# A nanobody against a Bacillus cereus group 3D domain-containing protein

Target, the 3D domain-containing protein: SAVKGNSGYKYDAQNFNIIDGTTDGWLKVQTWEGDKWLNMNEENESVEFYVESTAYSVEKSSPSERITAAGIDIGKNPNIKLIAVDPKVIPLRTKVYVDGYGEAIAGDTGGAIKGKKIDVLFPTDKEARQWGRKTVKIRILK

Starting nanobody, numbered sequentially along its chain: QVQLVETGGGLVQPGGSLRLSCTASGFTFSLYAMTWYRQAPGKQRELVAVISTDGGSANYTDSVRGRFTISRDNTKNMVYLQMNSLKPEDTAVYYCNVKGGDSWGQGTQVTVSS

The predicted pose of the binder on its target:
């Protein structure tokens, strides 16, 4: 994959790292030209990359696990589109599109969720089992 | 850098109470769930309580439910643990953290002994 440039281009994160971020929509990426800040609030900025994805469920979460790292109560909002992430790769509260899952918020973490790995949330264990473990494309949204 | 400072521990008799405090800095406190963990000698660190960003939801491990109350003050960047009806089994070093965080303070010792 190739880095196509800054504004107006998609970045393929398989060839570079997301190395920092802010809560107001800026991501720092390491490129062959050096480190650059992308304003993901700009309409023509995007970042796409592949992650290993598993799934988990509200149904199988303990009561204490139902308050996520971003402070969201998934017990009260069981249909929320939410993923667990490594916050060093995808900052918490980042909006994303996950192929096969849809638009979601990076709202949780997990001990096994490090690097380019995510865990997608479903209301039920049946849905989570049907998702399985697979490689999916993820796109950072504004 | 995340800094977490726990205070309020001490020696107390069974049935007594303590209030632990945690001062947090180095991150935007109001955007994160906060937790209390404890670690007794020779045991793994275990989650005790978790609180949502606005303090409107809280959950507890079964062994402390009904006896401990987690709370937070987003204006002071503080999280608290009110511990009532203390038992010898509650003896441990208590730590606060952001939920999912890997930076730890020194903790505060709670000893429940007759």
């Amino acid at each position: 994959s190739a880095v196509k440039g800054n504004s107006g281009y998609k970045y393929d994160a398989q060839n570079f790292n997301i190395i920092d971020g802010t809560t107001d929509g800026w991501l720092k990426v390491q490129t062959w030209e050096g480190d650059k800040w992308l304003n993901m609030n700009e309409e023509n900025e995007s970042v796409e990359f592949y992650v290993e994805s598993t799934a988990y469920s509200v149904e199988k979460s303990s009561p204490s696990e139902r308050i996520t790292a971003a402070g969201i109560d998934i017990g009260k909002n069981p249909n929320i589109k939410l993923i667990a992430v490594d916050p060093k790769v995808i900052p918490l509260r980042t909006k994303v599109y996950v192929d096969g899952y849809g638009e979601a918020i990076a709202g949780d973490t997990g001990g096994a969720i490090k690097g380019k790995k995510i865990d997608v949330l479903f209301p039920t264990d049946k849905e989570a089992r049907q998702w399985g473990r697979k490689t999916v494309k993820i796109r950072i949204l504004k | 850098q995340v800094q977490l400072v726990e205070t309020g521990g001490g020696l107390v008799q069974p049935g007594g109470s303590l209030r632990l405090s945690c001062t947090a800095s180095g991150f935007t406190f109001s955007l994160y769930a906060m937790t209390w963990y404890r670690q007794a000698p020779g045991k793994q660190r275990e989650l005790v309580a978790v609180i949502s960003t606005d303090g409107g939801s809280a959950n507890y491990t079964d062994s402390v439910r009904g006896r401990f109350t987690i709370s937070r003050d987003n204006t002071k960047n503080m999280v608290y643990l009110q511990m009532n009806s203390l038992k010898p089994e509650d003896t441990a070093v208590y730590y606060c953290n952001v939920k999912g965080g890997d930076s730890w303070g020194q903790g505060t010792q709670v000893t429940v002994s007759s």

All structures and binding effects here are predictions from modelled interfaces, not measurements.

## The binder's CDR3 and CDR1

Problem: How does the starting design respond to K99->N with D102->E, both in CDR3?

Solution: The pair gives a predicted loss. Neither design settles into a reliable pose, so contacts cannot explain it. The starting design remains the running best.

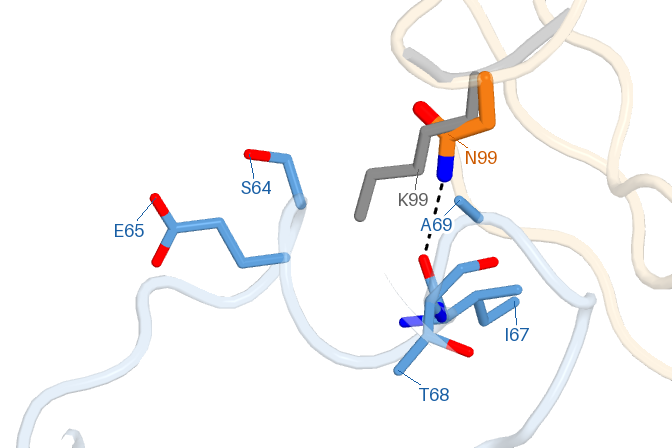
K99->N near target S64, I67, T68 and A69, with the old side chain gray, the new one orange and target residues blue. Only one of the repeated predictions is pictured each time, with dashes for its possible hydrogen bonds; the text follows the consensus of the predictions, so the two can differ.

Problem: What does A33->G do in CDR1?

Solution: It brings a predicted gain and becomes the running best. A credible pose emerges, with the backbone of binder G33 hydrogen-bonded to that of target A69. Removing the methyl group probably lets the chains approach closely.

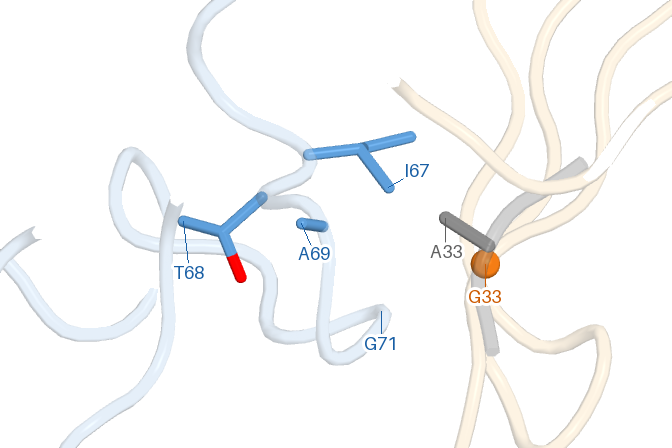
A33->G near target I67, T68, A69 and G71.

## CDR2 and its neighbouring loops

Problem: What happens when the CDR2 serines become isoleucines, S52->I and S57->I?

Solution: A large loss is predicted, and the mutant is dropped. Binder S52 grazes target I67 and G71, while S57 rests against I67 and D73 and hydrogen-bonds to D73 and K76. The mutant has no dependable pose. Isoleucine adds bulk and lacks a hydroxyl, which could matter at either position.

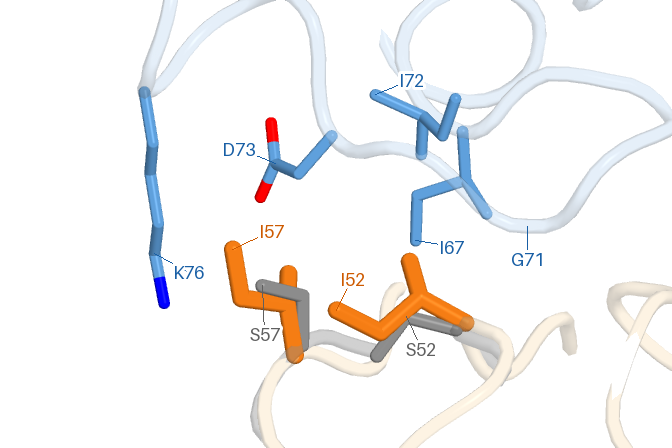
S52->I and S57->I laid onto the earlier pose, near target I67, G71, D73 and K76.

Problem: How does T53->V, a substitution of similar shape in CDR2, fare?

Solution: The result is a predicted loss, so threonine stays. Both residues lie against target G71 and share a backbone hydrogen bond with it. These unchanged contacts do not explain the outcome, though threonine's hydroxyl may suit the nearby polar backbone better than a methyl does.

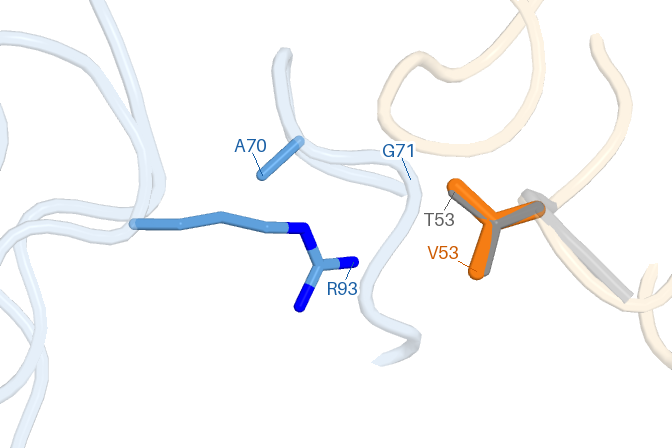
T53->V near target A70, G71 and R93.

Problem: What follows from G33->S in CDR1 with N59->L in CDR2?

Solution: Predicted binding suffers a large loss, and neither substitution is kept. The pose becomes uncertain, leaving no support for binder G33's bond to target A69, or for N59's packing and backbone-directed hydrogen bond at target P63. A side chain at 33 may crowd the interface, but leucine could also contribute.

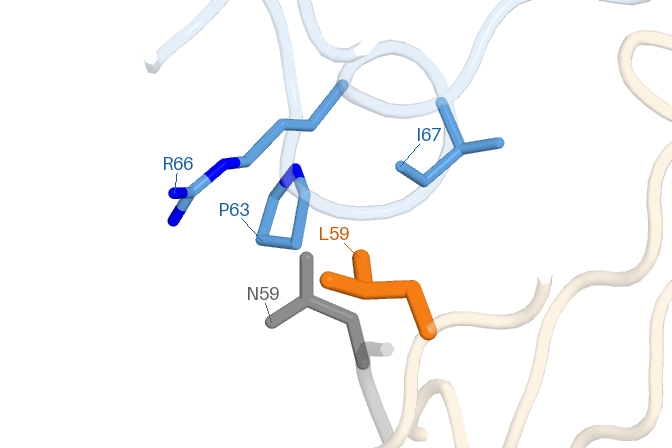
N59->L near target P63, R66 and I67.

Problem: Within CDR2, what is the effect of T53->G plus S57->R?

Solution: This mutant shows a large predicted loss and is set aside. It cannot be placed reliably on the target. Glycine removes the side chain that meets target G71, while arginine puts a long, positive group where serine bonds to target D73 and K76. Either change could be responsible.

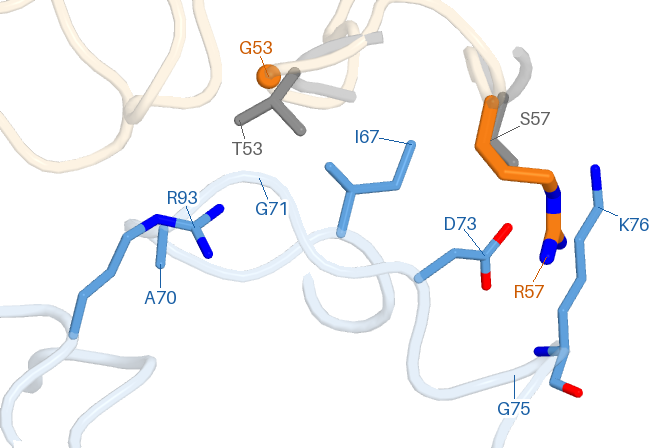
T53->G and S57->R laid onto the earlier pose, near target G71, D73, K76 and R93.

Problem: How do the adjacent CDR2 substitutions A58->S and N59->V compare with the running best?

Solution: Together they yield a predicted gain, and both carry forward. Binder position 58 only brushes target I67, before and after. V59 gives up asparagine's hydrogen bond to the target P63 backbone but packs against P63, S64 and I67. A compact hydrophobic group plausibly suits this patch, although serine's contribution cannot be separated.

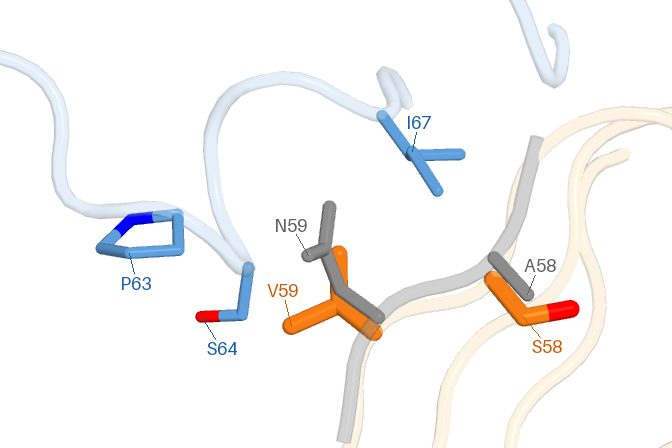
A58->S and N59->V near target P63, S64 and I67.

Problem: What comes of S57->A in CDR2 with K99->D in CDR3?

Solution: The prediction is a large loss, leaving the running best unchanged. Binder K99 lies along target T68 and A69 and hydrogen-bonds to the backbone of S64 and I67. Aspartate is shorter and cannot donate such bonds, and alanine lacks S57's hydroxyl. Either may explain why no convincing pose remains.

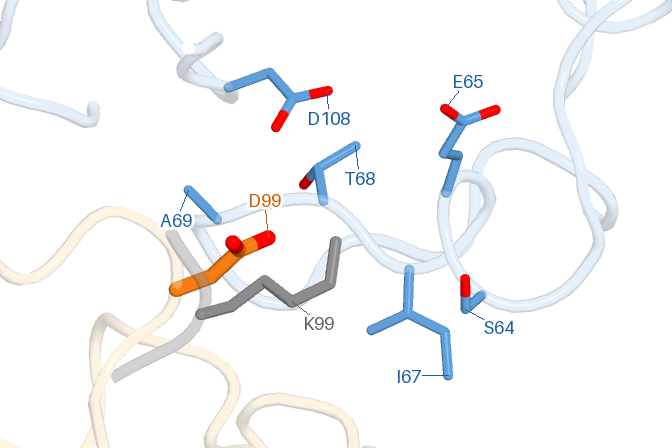
K99->D laid onto the earlier pose, near target S64, I67, T68 and A69.

## CDR1 and CDR2 along the target's loops and helix

Problem: How does CDR1 take L31->E with Y32->L?

Solution: A predicted gain makes this the running best. Binder E31 keeps leucine's packing against target R93 and its backbone hydrogen bond to that residue. Y32's packing on target L92 gives way to light contact between L32 and target A69, A70, G71 and L92. Glutamate may complement the arginine's charge, or a smaller residue 32 may fit better; the contacts establish neither.

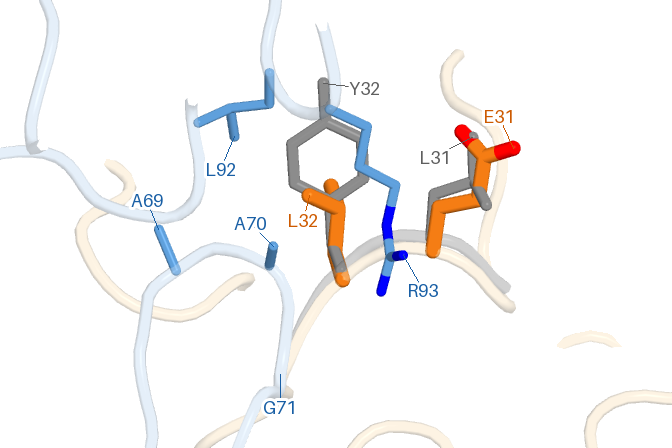
L31->E and Y32->L near target A69, A70, G71, L92 and R93.

Problem: What do S57->K and V59->T do in CDR2?

Solution: They cause a large predicted loss and are discarded. The pose is no longer trustworthy. Lysine at binder 57 may be too long, or be repelled by target K76, while threonine adds polarity where valine meets target P63 and S64.

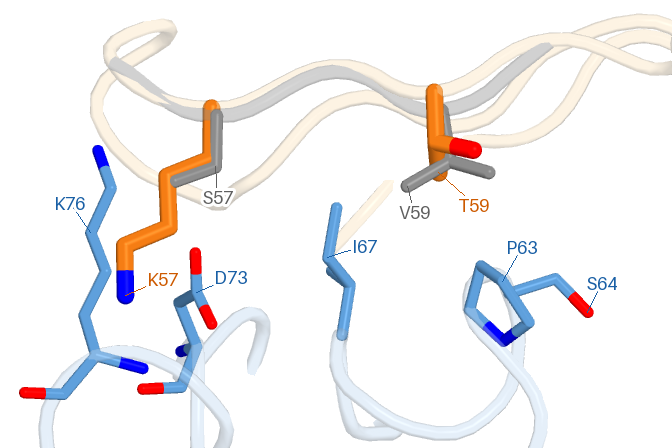
S57->K and V59->T laid onto the earlier pose, near target P63, S64, D73 and K76.

Problem: What if S58->A and V59->N restore the starting CDR2?

Solution: The reversal comes with a large predicted loss, so S58 and V59 stay. Binder 58 still skims target I67. N59 packs against target P63 and S64, as valine does, and regains its bond to the P63 backbone. The contacts offer no clear explanation, but this comparison again favors the serine and valine pair.

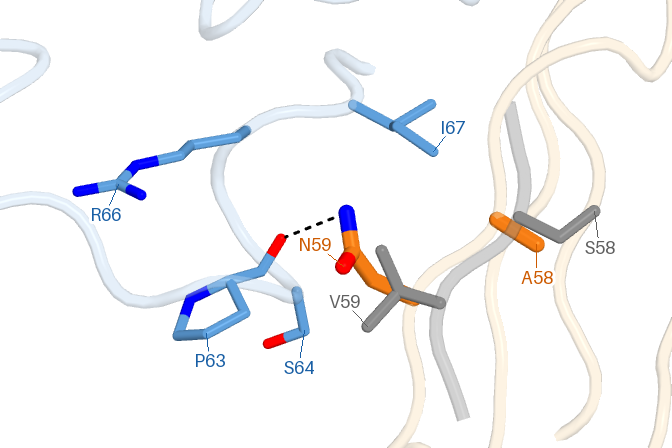
S58->A and V59->N near target P63, S64, R66 and I67.

Problem: How does G33->I in CDR1 fare alongside S57->A in CDR2?

Solution: Here the predicted loss is large, and the mutant is not retained. No reliable pose is found. Isoleucine may block the binder's backbone approach to target A69, consistent with alanine and serine at 33. However, alanine at 57 also removes the hydroxyl near target D73 and K76.

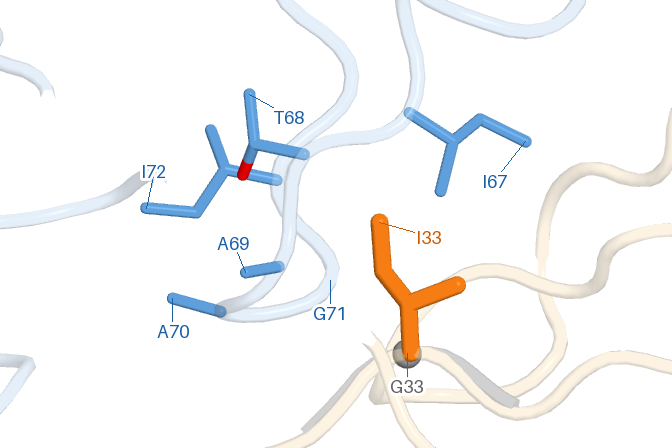
G33->I laid onto the earlier pose, near target T68, A69, A70 and G71.

Problem: What is the effect of E31->Y with L32->P in CDR1?

Solution: The pair earns a predicted gain and becomes the running best. Binder Y31 keeps the backbone bond to target R93 but no longer packs against it, so a negative charge at 31 seems unnecessary. P32 lightly touches target A69, A70, G71 and now R93 instead of L92. Binder F29 also settles against target A70, L92 and R93. Proline may shape the loop to present that ring, though neither substitution is tested alone.

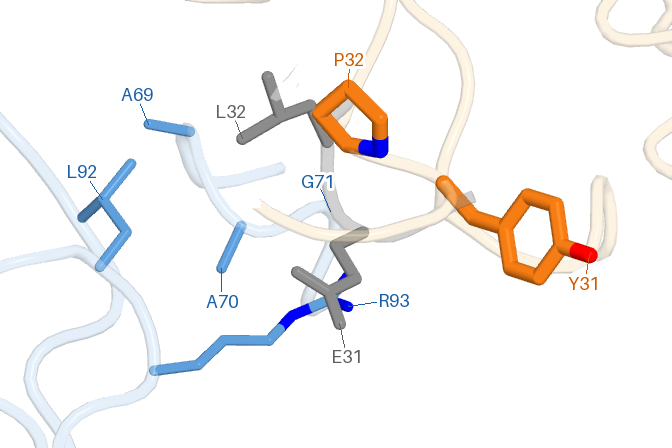
E31->Y and L32->P near target A69, A70, G71, L92 and R93.

Problem: What happens when I51->A and S52->G trim CDR2?

Solution: A large predicted loss follows, and both original residues stay. Their own faint contacts persist, 51 with target I67 and 52 with target I67 and G71. However, binder T53 loses hydrogen bonds to the backbone of target A70 and G71, and S57 stops packing on I67. The trimmed side chains probably help hold CDR2 in shape.

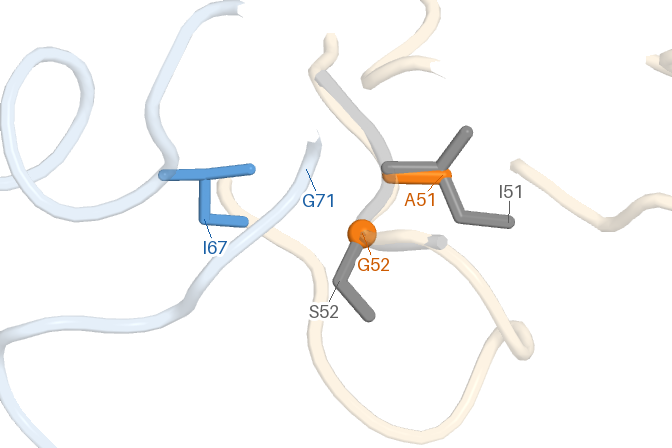
I51->A and S52->G near target I67 and G71.

Problem: How does CDR1 respond to T28->L and F29->D?

Solution: The outcome is a large predicted loss, and neither is adopted. Binder T28 only grazes target T23, whereas F29 packs against target A70, L92 and R93. Neither replacement makes lasting contact, the pose moves, and binder S30 and Y31 lose their backbone bonds to R93. Exchanging a hydrophobic ring for a small charged group is the likelier cause, though it is not isolated.

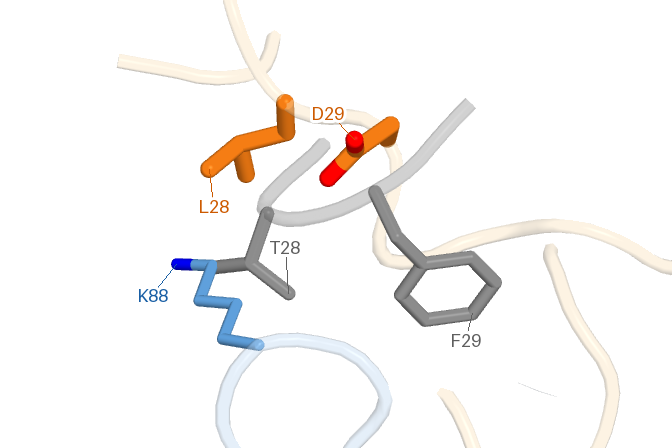
T28->L and F29->D, with the old binder laid onto the new pose, near target K88.

## The whole interface

The overall best carries L31->Y, Y32->P, A33->G, A58->S and N59->V. It shows a large predicted gain over the start, with a confidently modelled interface.

Its sequence: QVQLVETGGGLVQPGGSLRLSCTASGFTFSYPGMTWYRQAPGKQRELVAVISTDGGSSVYTDSVRGRFTISRDNTKNMVYLQMNSLKPEDTAVYYCNVKGGDSWGQGTQVTVSS

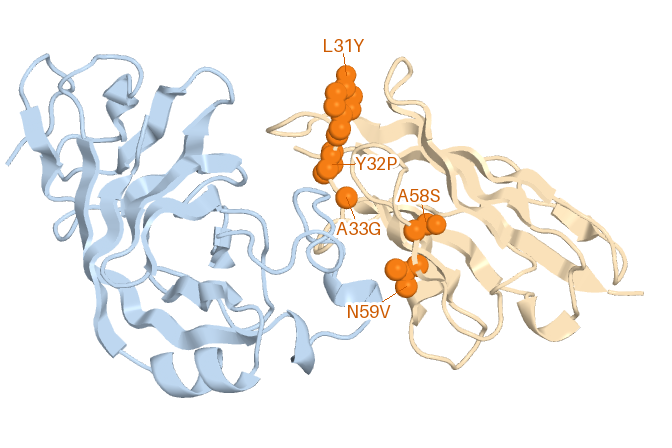
The final complex, with the target pale blue, the binder pale orange and side chains that differ from the start as orange spheres.

The predictions favor a close fit to the target's I67 to G71 loop. In CDR1, that means glycine at binder 33 against target A69, a hydrophobic ring at 29 against A70, L92 and R93, and the backbone of 30 and 31 bonded to R93. Y31 with P32 is the best pairing tried.

In CDR2, they favor small hydroxyl-bearing residues: T53 bonds to target A70, G71 and R93, and S57 to D73 and K76, with the G56 backbone also reaching K76. Compact hydrophobic V50 and V59 meet target I67, and V59, paired with S58, also covers helical P63 and S64. In CDR3, the long K99 reaches the backbone of target S64 and I67.

The predictions disfavor a side chain at binder 33 and valine at 53. With less certainty, because the substitutions come in pairs, they also argue against replacing S57 or K99, shrinking I51 and S52, or putting a small charged residue at 29.